# Edits to a nanobody against a Clostridium glycosyltransferase family A protein

Target, a glycosyltransferase family A protein from Clostridium: MNYIEKALVSFICWNRAGLNARNLNALLKSTDDFELYIIDSNSSDDTWEFIKTLNDKRIKEIKKFDLNRGCAYAINYIMSKRKSNFFSFR

Starting nanobody, numbered sequentially along the chain: EVQLVESGGGLVQAGGSLRLSCAASGSSFEDSLLRWYRQAPGKQRELVASILNERTINYVDSVKGRFTISRDNAENTLYLQMNSLKPEDTAVYYCWDFDPDNGGKKYWGQGTQVTVSS

Predicted complex (target, then binder):
Amino acid sequence: MNYIEKALVSFICWNRAGLNARNLNALLKSTDDFELYIIDSNSSDDTWEFIKTLNDKRIKEIKKFDLNRGCAYAINYIMSKRKSNFFSFR
Amino acid sequence: EVQLVESGGGLVQAGGSLRLSCAASGSSFEDSLLRWYRQAPGKQRELVASILNERTINYVDSVKGRFTISRDNAENTLYLQMNSLKPEDTAVYYCWDFDPDNGGKKYWGQGTQVTVSS
């Protein structure tokens, strides 16, 4: 019986498009296997423009919320989608 | 200031091939998300392909299997290899660079014309 499951990674964004771009690039350069959710909490800069077309087999969802409801709301949304261990970025 | 200069466009017969280049200056190029867009006369500009790194590449369905996006970080150059060209590929092709420096700004090239005759 295998007890090891894929890590769950959450990347939760609000503005700071340049920082988001550098952090996601570093994450996606990794060869590790994980499940990634990318949430844009209604950024007003080019954050959404950067993330909306990312394509990697480890990305399970890219979502833009219609307003910024904070990090806890975004984490709860992701938890409703997942049973695995949880990791979060901000 | 980031500047992007496309080249390699031209007239080609259907079934032919072209390789577009986009030379970048002033960019943090290695860390940039890079894209090719195209705009046919009277149509909206549309995404063709994007590349963040060798593992993170996206194509629109209409070009999958025919077009290949790539980058040479040592030469600060983005490429688009276009094979099995169709008249529907006729458009101005634009290079696009999302530079994570300066607050994550996006830049456009001037475009290069691709014309595919039947």
């Amino acid at each position: 019986m295998n007890y090891i499951e894929k890590a769950l990674v959450s990347f939760i964004c609000w503005n700071r498009a340049g920082l988001n771009a550098r952090n996601l690039n570093a994450l996606l350069k990794s060869t590790d296997d994980f499940e990634l959710y990318i949430i844009d909490s209604n950024s007003s800069d080019d954050t959404w423009e950067f993330i909306k077309t990312l394509n990697d087999k480890r990305i399970k969802e890219i979502k833009k919320f219609d307003l910024n409801r904070g990090c806890a709301y975004a984490i709860n949304y992701i938890m409703s989608k997942r049973k695995s261990n949880f990791f979060s970025f901000r | 200031e980031v500047q992007l200069v496309e080249s390699g466009g031209g007239l080609v017969q259907a079934g032919g091939s072209l390789r577009l280049s986009c030379a970048a200056s002033g960019s943090s190029f290695e860390d940039s998300l890079l894209r090719w867009y195209r705009q046919a006369p009277g149509k909206q500009r549309e995404l063709v392909a994007s590349i963040l790194n060798e593992r993170t590449i996206n194509y629109v369905d209409s070009v999958k299997g025919r077009f290949t996006i790539s980058r040479d970080n040592a030469e600060n150059t983005l490429y688009l290899q276009m094979n099995s060209l169709k008249p529907e590929d006729t458009a101005v092709y634009y290079c696009w660079d999302f530079d994570p420096d300066n607050g994550g700004k996006k830049y456009w090239g001037q475009g290069t014309q691709v014309t595919v005759s039947s």

All structures and binding effects described here are computed rather than measured.

## I57L

The starting nanobody serves as the initial reference. Its I57, in CDR2, hydrogen-bonds through the backbone to target N55. Relative to the reference, I57L leaves the predicted association essentially unaltered. Leucine keeps the bond, as expected of a main-chain contact, and the edit is set aside.

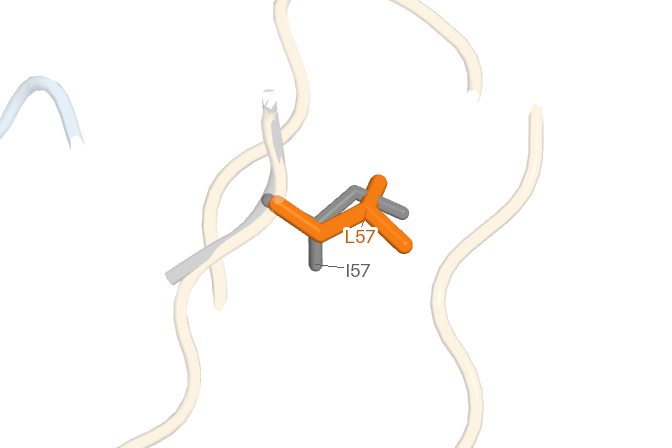
I57L is shown with the old side chain gray and the new one orange; target residues, blue in close-ups, are too distant to appear here. Here and below, any dashes link polar atoms that lie close in one sampled model; the discussion ignores those that don't recur across predictions.

## D101N

In CDR3, D101 forms a salt bridge with target R22. D101N has no appreciable effect on predicted binding. Asparagine hydrogen-bonds to the same arginine, suggesting that a neutral polar partner can suffice. The reference keeps aspartate.

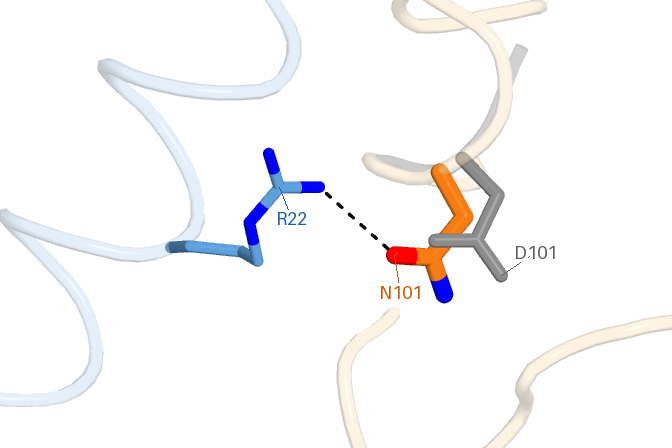
D101N is shown beside target R22.

## N102R

The neighbouring CDR3 residue, N102, has no persistent contact with the target. Predicted affinity after N102R is about the same. Arginine finds no lasting partner either, which probably explains why the added charge matters little.

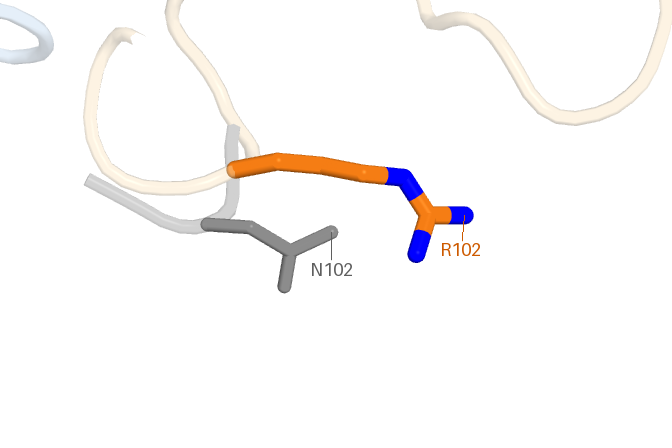
N102R is shown with no target residue near enough to draw.

## I57T

I57T places a smaller, polar side chain at the CDR2 position whose backbone bonds to target N55. The modelled association stays close to that of the reference. The bond again survives. As with leucine, framework L47 loses its packing against target T53 at no evident cost.

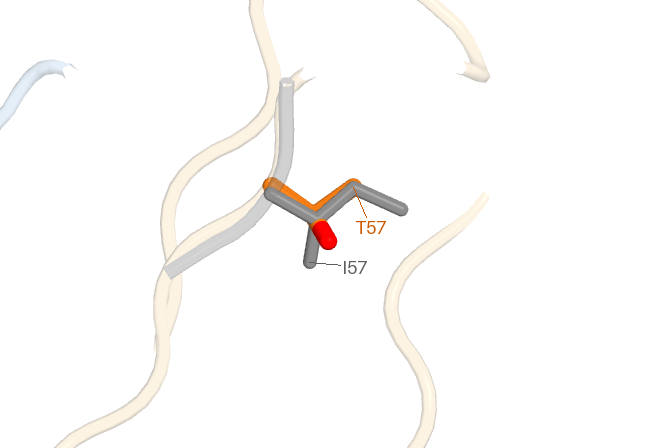
I57T is shown without target residues, none being close enough.

## R55H

In CDR2, R55 lies near another positive side chain, target R58. R55H improves predicted binding, and this mutant becomes the reference. Histidine only grazes target L28, T31, N55, D56 and R58, so relief of charge repulsion by a mostly neutral residue is the likely reason. Contacts gained elsewhere may help: binder T56 settles against target D56, and binder I57 and G103 form backbone-to-backbone hydrogen bonds with target N55 and G18, respectively.

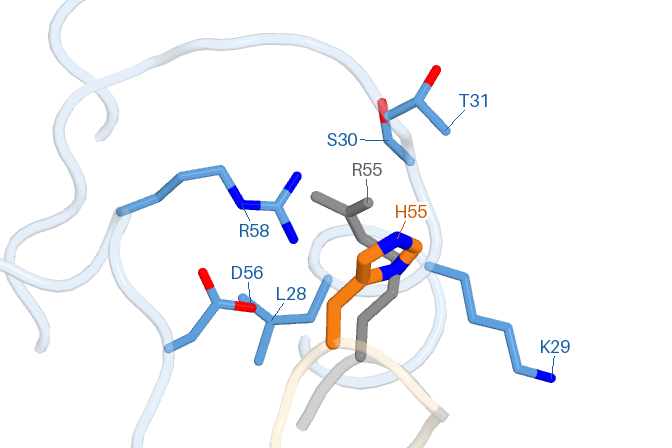
R55H is shown among target L28, K29, S30, T31, D56 and R58.

## D31S

In CDR1, D31 makes a salt bridge with target K29 and a backbone hydrogen bond to target N25. Predicted affinity falls after D31S, so aspartate stays. Serine loses both interactions and merely brushes N25, while the bond between binder G103 and target G18 also disappears. A carboxylate appears useful beside this basic part of the target helix.

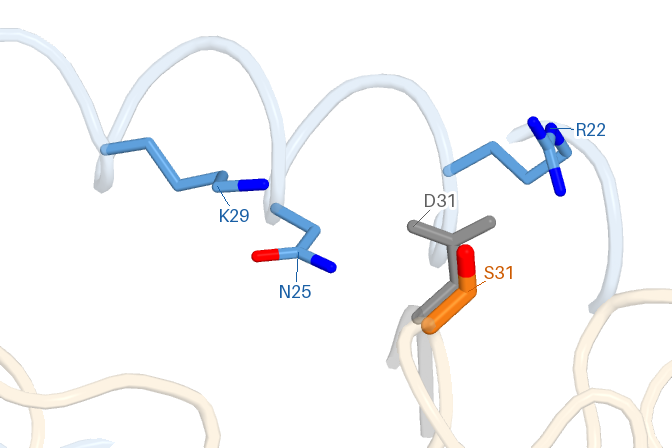
D31S is shown with target R22, N25 and K29.

## L33Q

L33, also in CDR1, rests against target F50. Relative to the reference, L33Q strengthens the predicted association, and it is carried forward with R55H. Glutamine preserves the packing and adds hydrogen bonds to the target's F50 backbone and T53. Its methylene groups can cover the aromatic ring while its amide reaches polar groups nearby, which plausibly explains the gain. Binder T56 also picks up contact with target L54.

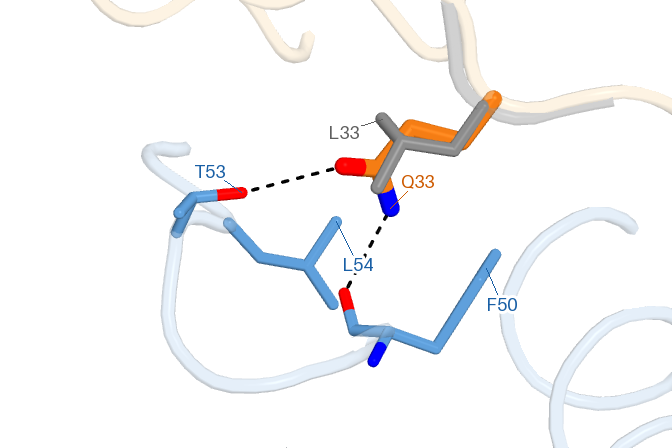
L33Q is shown with target F50, T53 and L54.

## R35F + F98H + P100L

Binder R35, in CDR1, forms a salt bridge with target E49 and hydrogen-bonds to that residue's backbone and to target T53. In CDR3, F98 lies against target A17, A21, D46 and F50, and P100 against target G18 and R22. Together, the edits greatly weaken predicted binding and are discarded. The mutant cannot be placed reliably on the target, so its contacts are unknown. Removing arginine's polar bonds and making the ring at 98 more polar are both plausible costs.

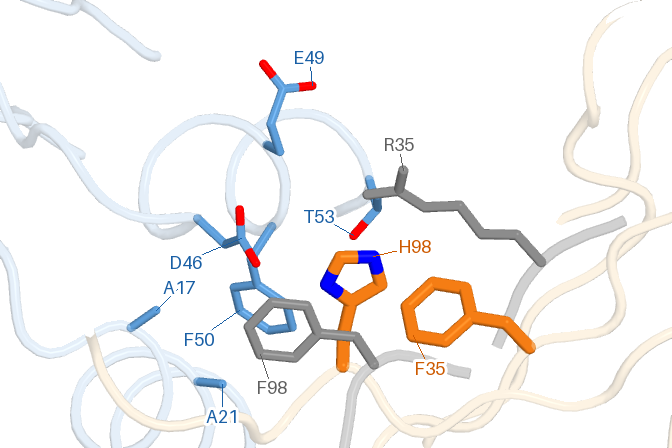
F98H and R35F are shown with target A17, A21, D46, E49, F50 and T53.

## S50L + I57Y + G103F

In CDR2, S50 lightly touches target T53 and the I57 backbone bonds to target N55; in CDR3, the G103 backbone bonds to target G18. Predicted affinity after these edits is sharply reduced, and none is kept.

Leucine packs against target T53, tyrosine retains the backbone bonds, and phenylalanine reaches target A17, G18, A21, D46 and F50. However, binder Q33 loses its bond to target T53, and binder R35 and L52 lose packing against target T53 and F50, respectively. The added bulk may disturb an already occupied surface, although no single edit can be blamed.

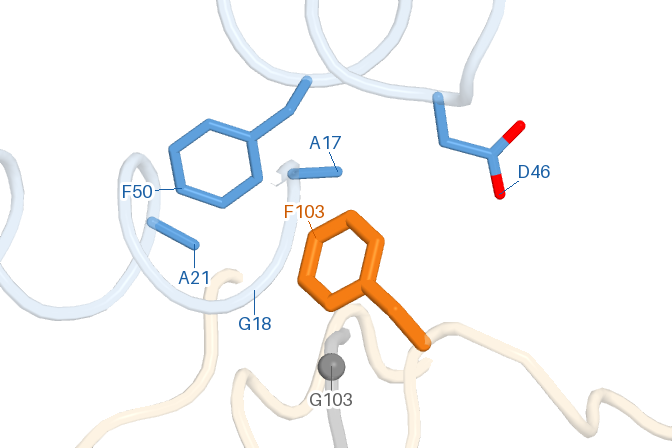
G103F is shown with target A17, G18, A21, D46 and F50, with the old binder laid onto the new pose.

## D101N with R55H + L33Q in place

Binder D101 still pairs with target R22 in the current reference. D101N again makes little difference to the computed association. A hydrogen bond replaces the salt bridge, and binder P100 loses its packing against the arginine. The charge at 101 seems dispensable in both backgrounds.

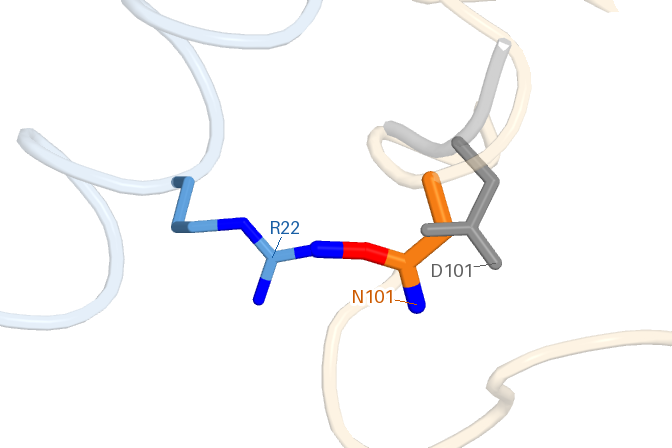
D101N is shown next to target R22.

## P100F

Binder P100 sits against target G18 and R22. P100F has essentially no effect on predicted binding and is not retained. The ring spreads across target A21, R22, N25 and F50, while binder S50 replaces Q33 as a hydrogen-bond partner of target T53. Binder L52 and T56 lose packing against target L28 and D56, respectively, so gains and losses may cancel.

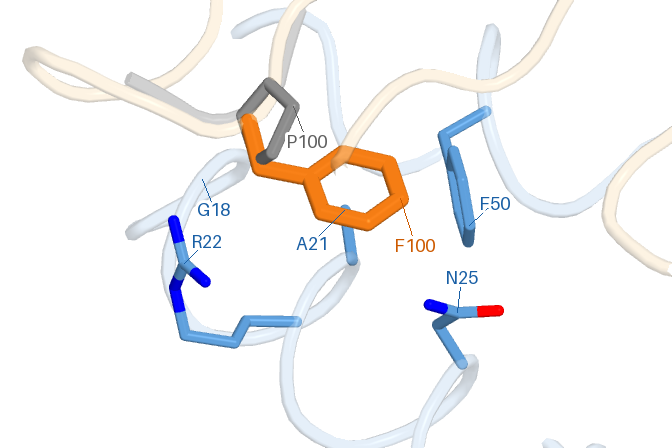
P100F is shown with target G18, A21, R22, N25 and F50.

## P100M + D101S + G104D

Within CDR3, P100 contacts target G18 and R22, D101 pairs with that arginine, and G104 skims target G18 and D46. Modelled affinity after the three edits is reduced, and the reference stands. Methionine covers target A21, R22, N25 and F50, serine has no stable contact, and D104 takes over the salt bridge. Elsewhere, binder R35 loses its salt bridge to target E49, and CDR2 loses packing against target K29 and L54. These more distant losses may outweigh the local gains.

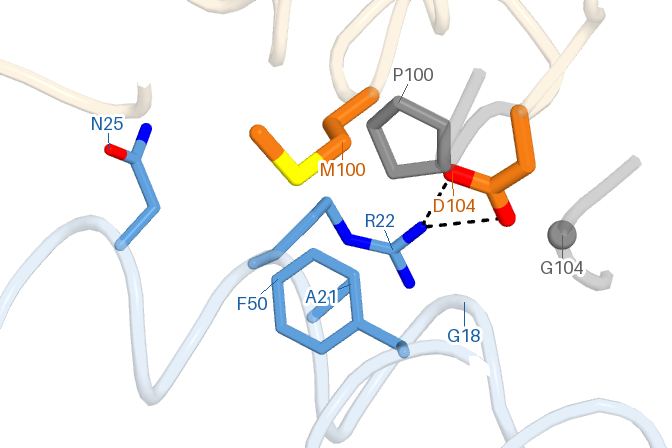
P100M and G104D are shown with target G18, A21, R22, N25 and F50.

## D31G + R35Q + F98Y

In this reference, binder D31 pairs with target R22 and bonds through its backbone to target N25. Binder R35 holds target E49 and T53, and binder F98 covers the patch around target A21 and F50. The combination leaves the predicted association far weaker and is dropped. No dependable binding arrangement emerges. Removing two salt-bridging side chains and adding a hydroxyl at a packed site could each contribute.

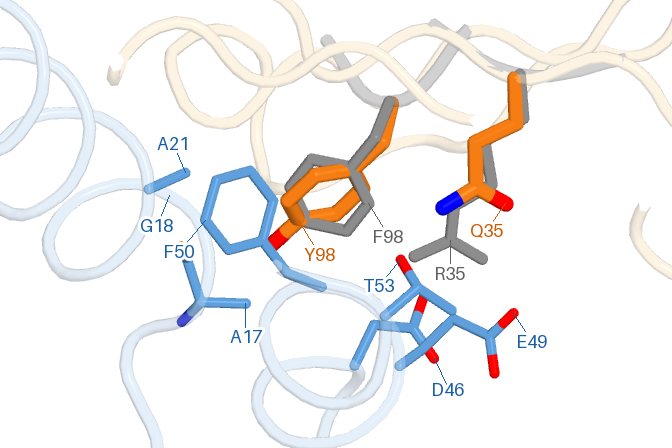
F98Y and R35Q are shown near target A21, D46, E49, F50 and T53, with the mutant laid onto the earlier design's pose.

## I57L with R55H + L33Q in place

Binder I57 still engages target N55 through its main chain alone. I57L has little effect on modelled binding and is not kept. The backbone bonds persist, and some CDR2 packing against target K29 and L54 is lost without a clear penalty.

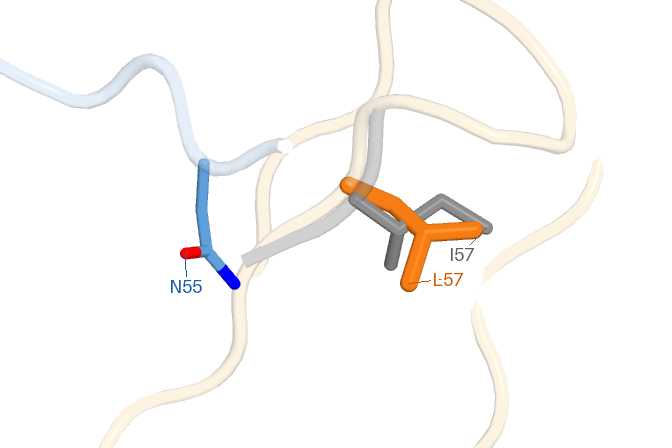
I57L is shown beside target N55.

## N58Y + F98L + G104F

In CDR2, N58 hydrogen-bonds to the backbone of target T53 and leans on target N55. Binder F98 covers target A17, A21, D46 and F50, while binder G104 makes only glancing contact. Predicted affinity after these edits is much lower, and the reference is retained. The mutant's position on the target is uncertain, so contacts cannot explain the result. The missing amide at 58, the missing ring at 98 and the bulk at 104 are all candidates.

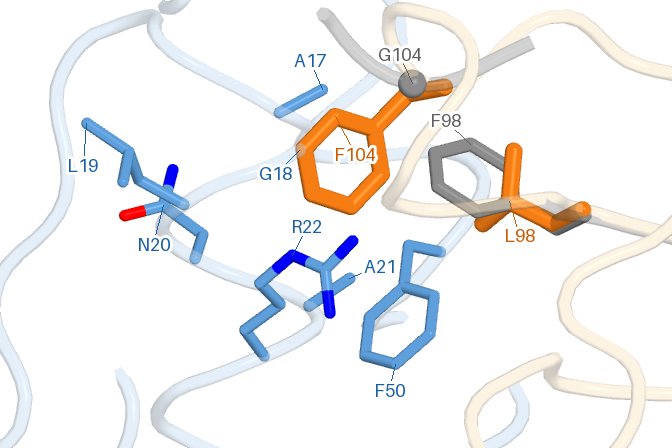
G104F and F98L are shown near target A17 through R22 and F50, with the mutant laid onto the earlier design's pose.

## I57F + F98L + D101E

These edits alter binder I57, bonded to target N55; binder F98, lying across target A17, A21, D46 and F50; and binder D101, paired with target R22. Relative to the reference, they weaken the predicted association and are set aside. F57 keeps the backbone bonds and E101 the salt bridge, but L98 reaches only target F50. Reduced coverage at 98 is a reasonable explanation, though it is not isolated, and contacts with target T53 and L54 are also lost.

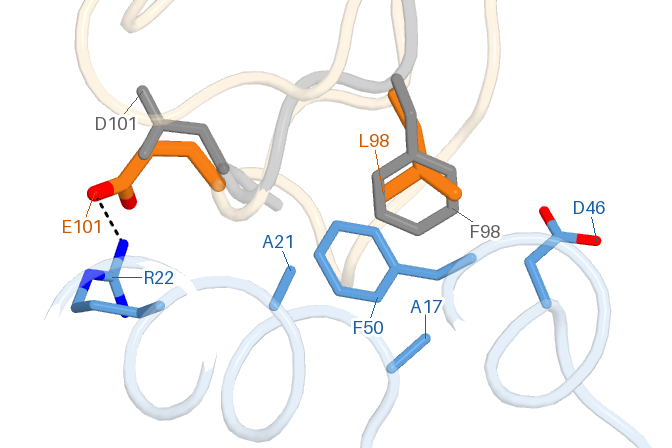
F98L and D101E are shown with target A17, A21, R22, D46 and F50.

## I57F + P100F + G103T

Binder I57 and G103 make backbone bonds with target N55 and G18, respectively, and binder P100 touches target G18 and R22. The combination improves predicted binding and becomes the reference.

F57 preserves its backbone bonds, F100 covers target A21, R22, N25 and F50, and T103 has no lasting contact. Binder D31 gains a hydrogen bond to target N25, binder S50 gains one to target T53, and binder D101 packs against target R22, while some packing against target A17, K29 and L54 is lost. Since P100F alone is roughly neutral, the benefit seems to need at least one of the other edits, perhaps through a change in loop shape.

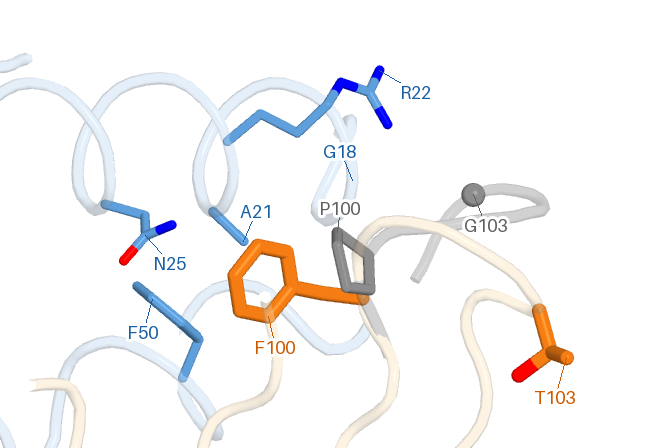
P100F and G103T are shown with target G18, A21, R22, N25 and F50.

## L33Q + R55H + I57F + P100F + G103T

The best design overall carries these five edits and is predicted to bind far better than the starting nanobody, with a confidently modelled interface.

Final sequence: EVQLVESGGGLVQAGGSLRLSCAASGSSFEDSQLRWYRQAPGKQRELVASILNEHTFNYVDSVKGRFTISRDNAENTLYLQMNSLKPEDTAVYYCWDFDFDNTGKKYWGQGTQVTVSS

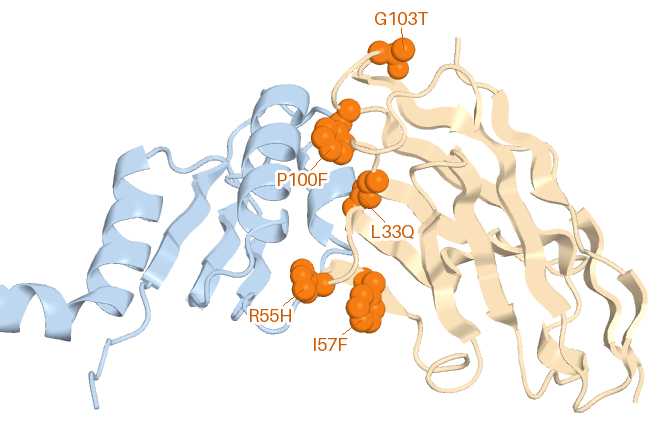
The whole final complex is shown with the target pale blue, the binder pale orange and the side chains that differ from the start as orange spheres.

The predictions favour a binder that combines packing around target F50 with hydrogen bonds around target T53. Glutamine suits binder position 33 because it meets both the ring and the backbone of target F50. Binder L52, F98 and F100 supply hydrophobic cover, although F100 appears in an improved design only alongside other edits. Binder R35, S50 and N58 supply the polar bonds to target T53.

Around this centre, the predictions favour complementary charges: binder D31 facing target K29, binder R35 facing target E49, and binder K106 facing target D46. Position 55 fares better with histidine than with arginine near target R58. Position 101 accepts aspartate or asparagine, and position 57, which binds through its backbone, tolerates several side chains.

The predictions argue against placing like charges together, removing the acid at 31, or adding bulk at 50, 57 and 103 at once. Every mutant that replaces R35, N58 or F98 also fares worse, so these residues are best preserved, though that evidence comes entirely from combined edits.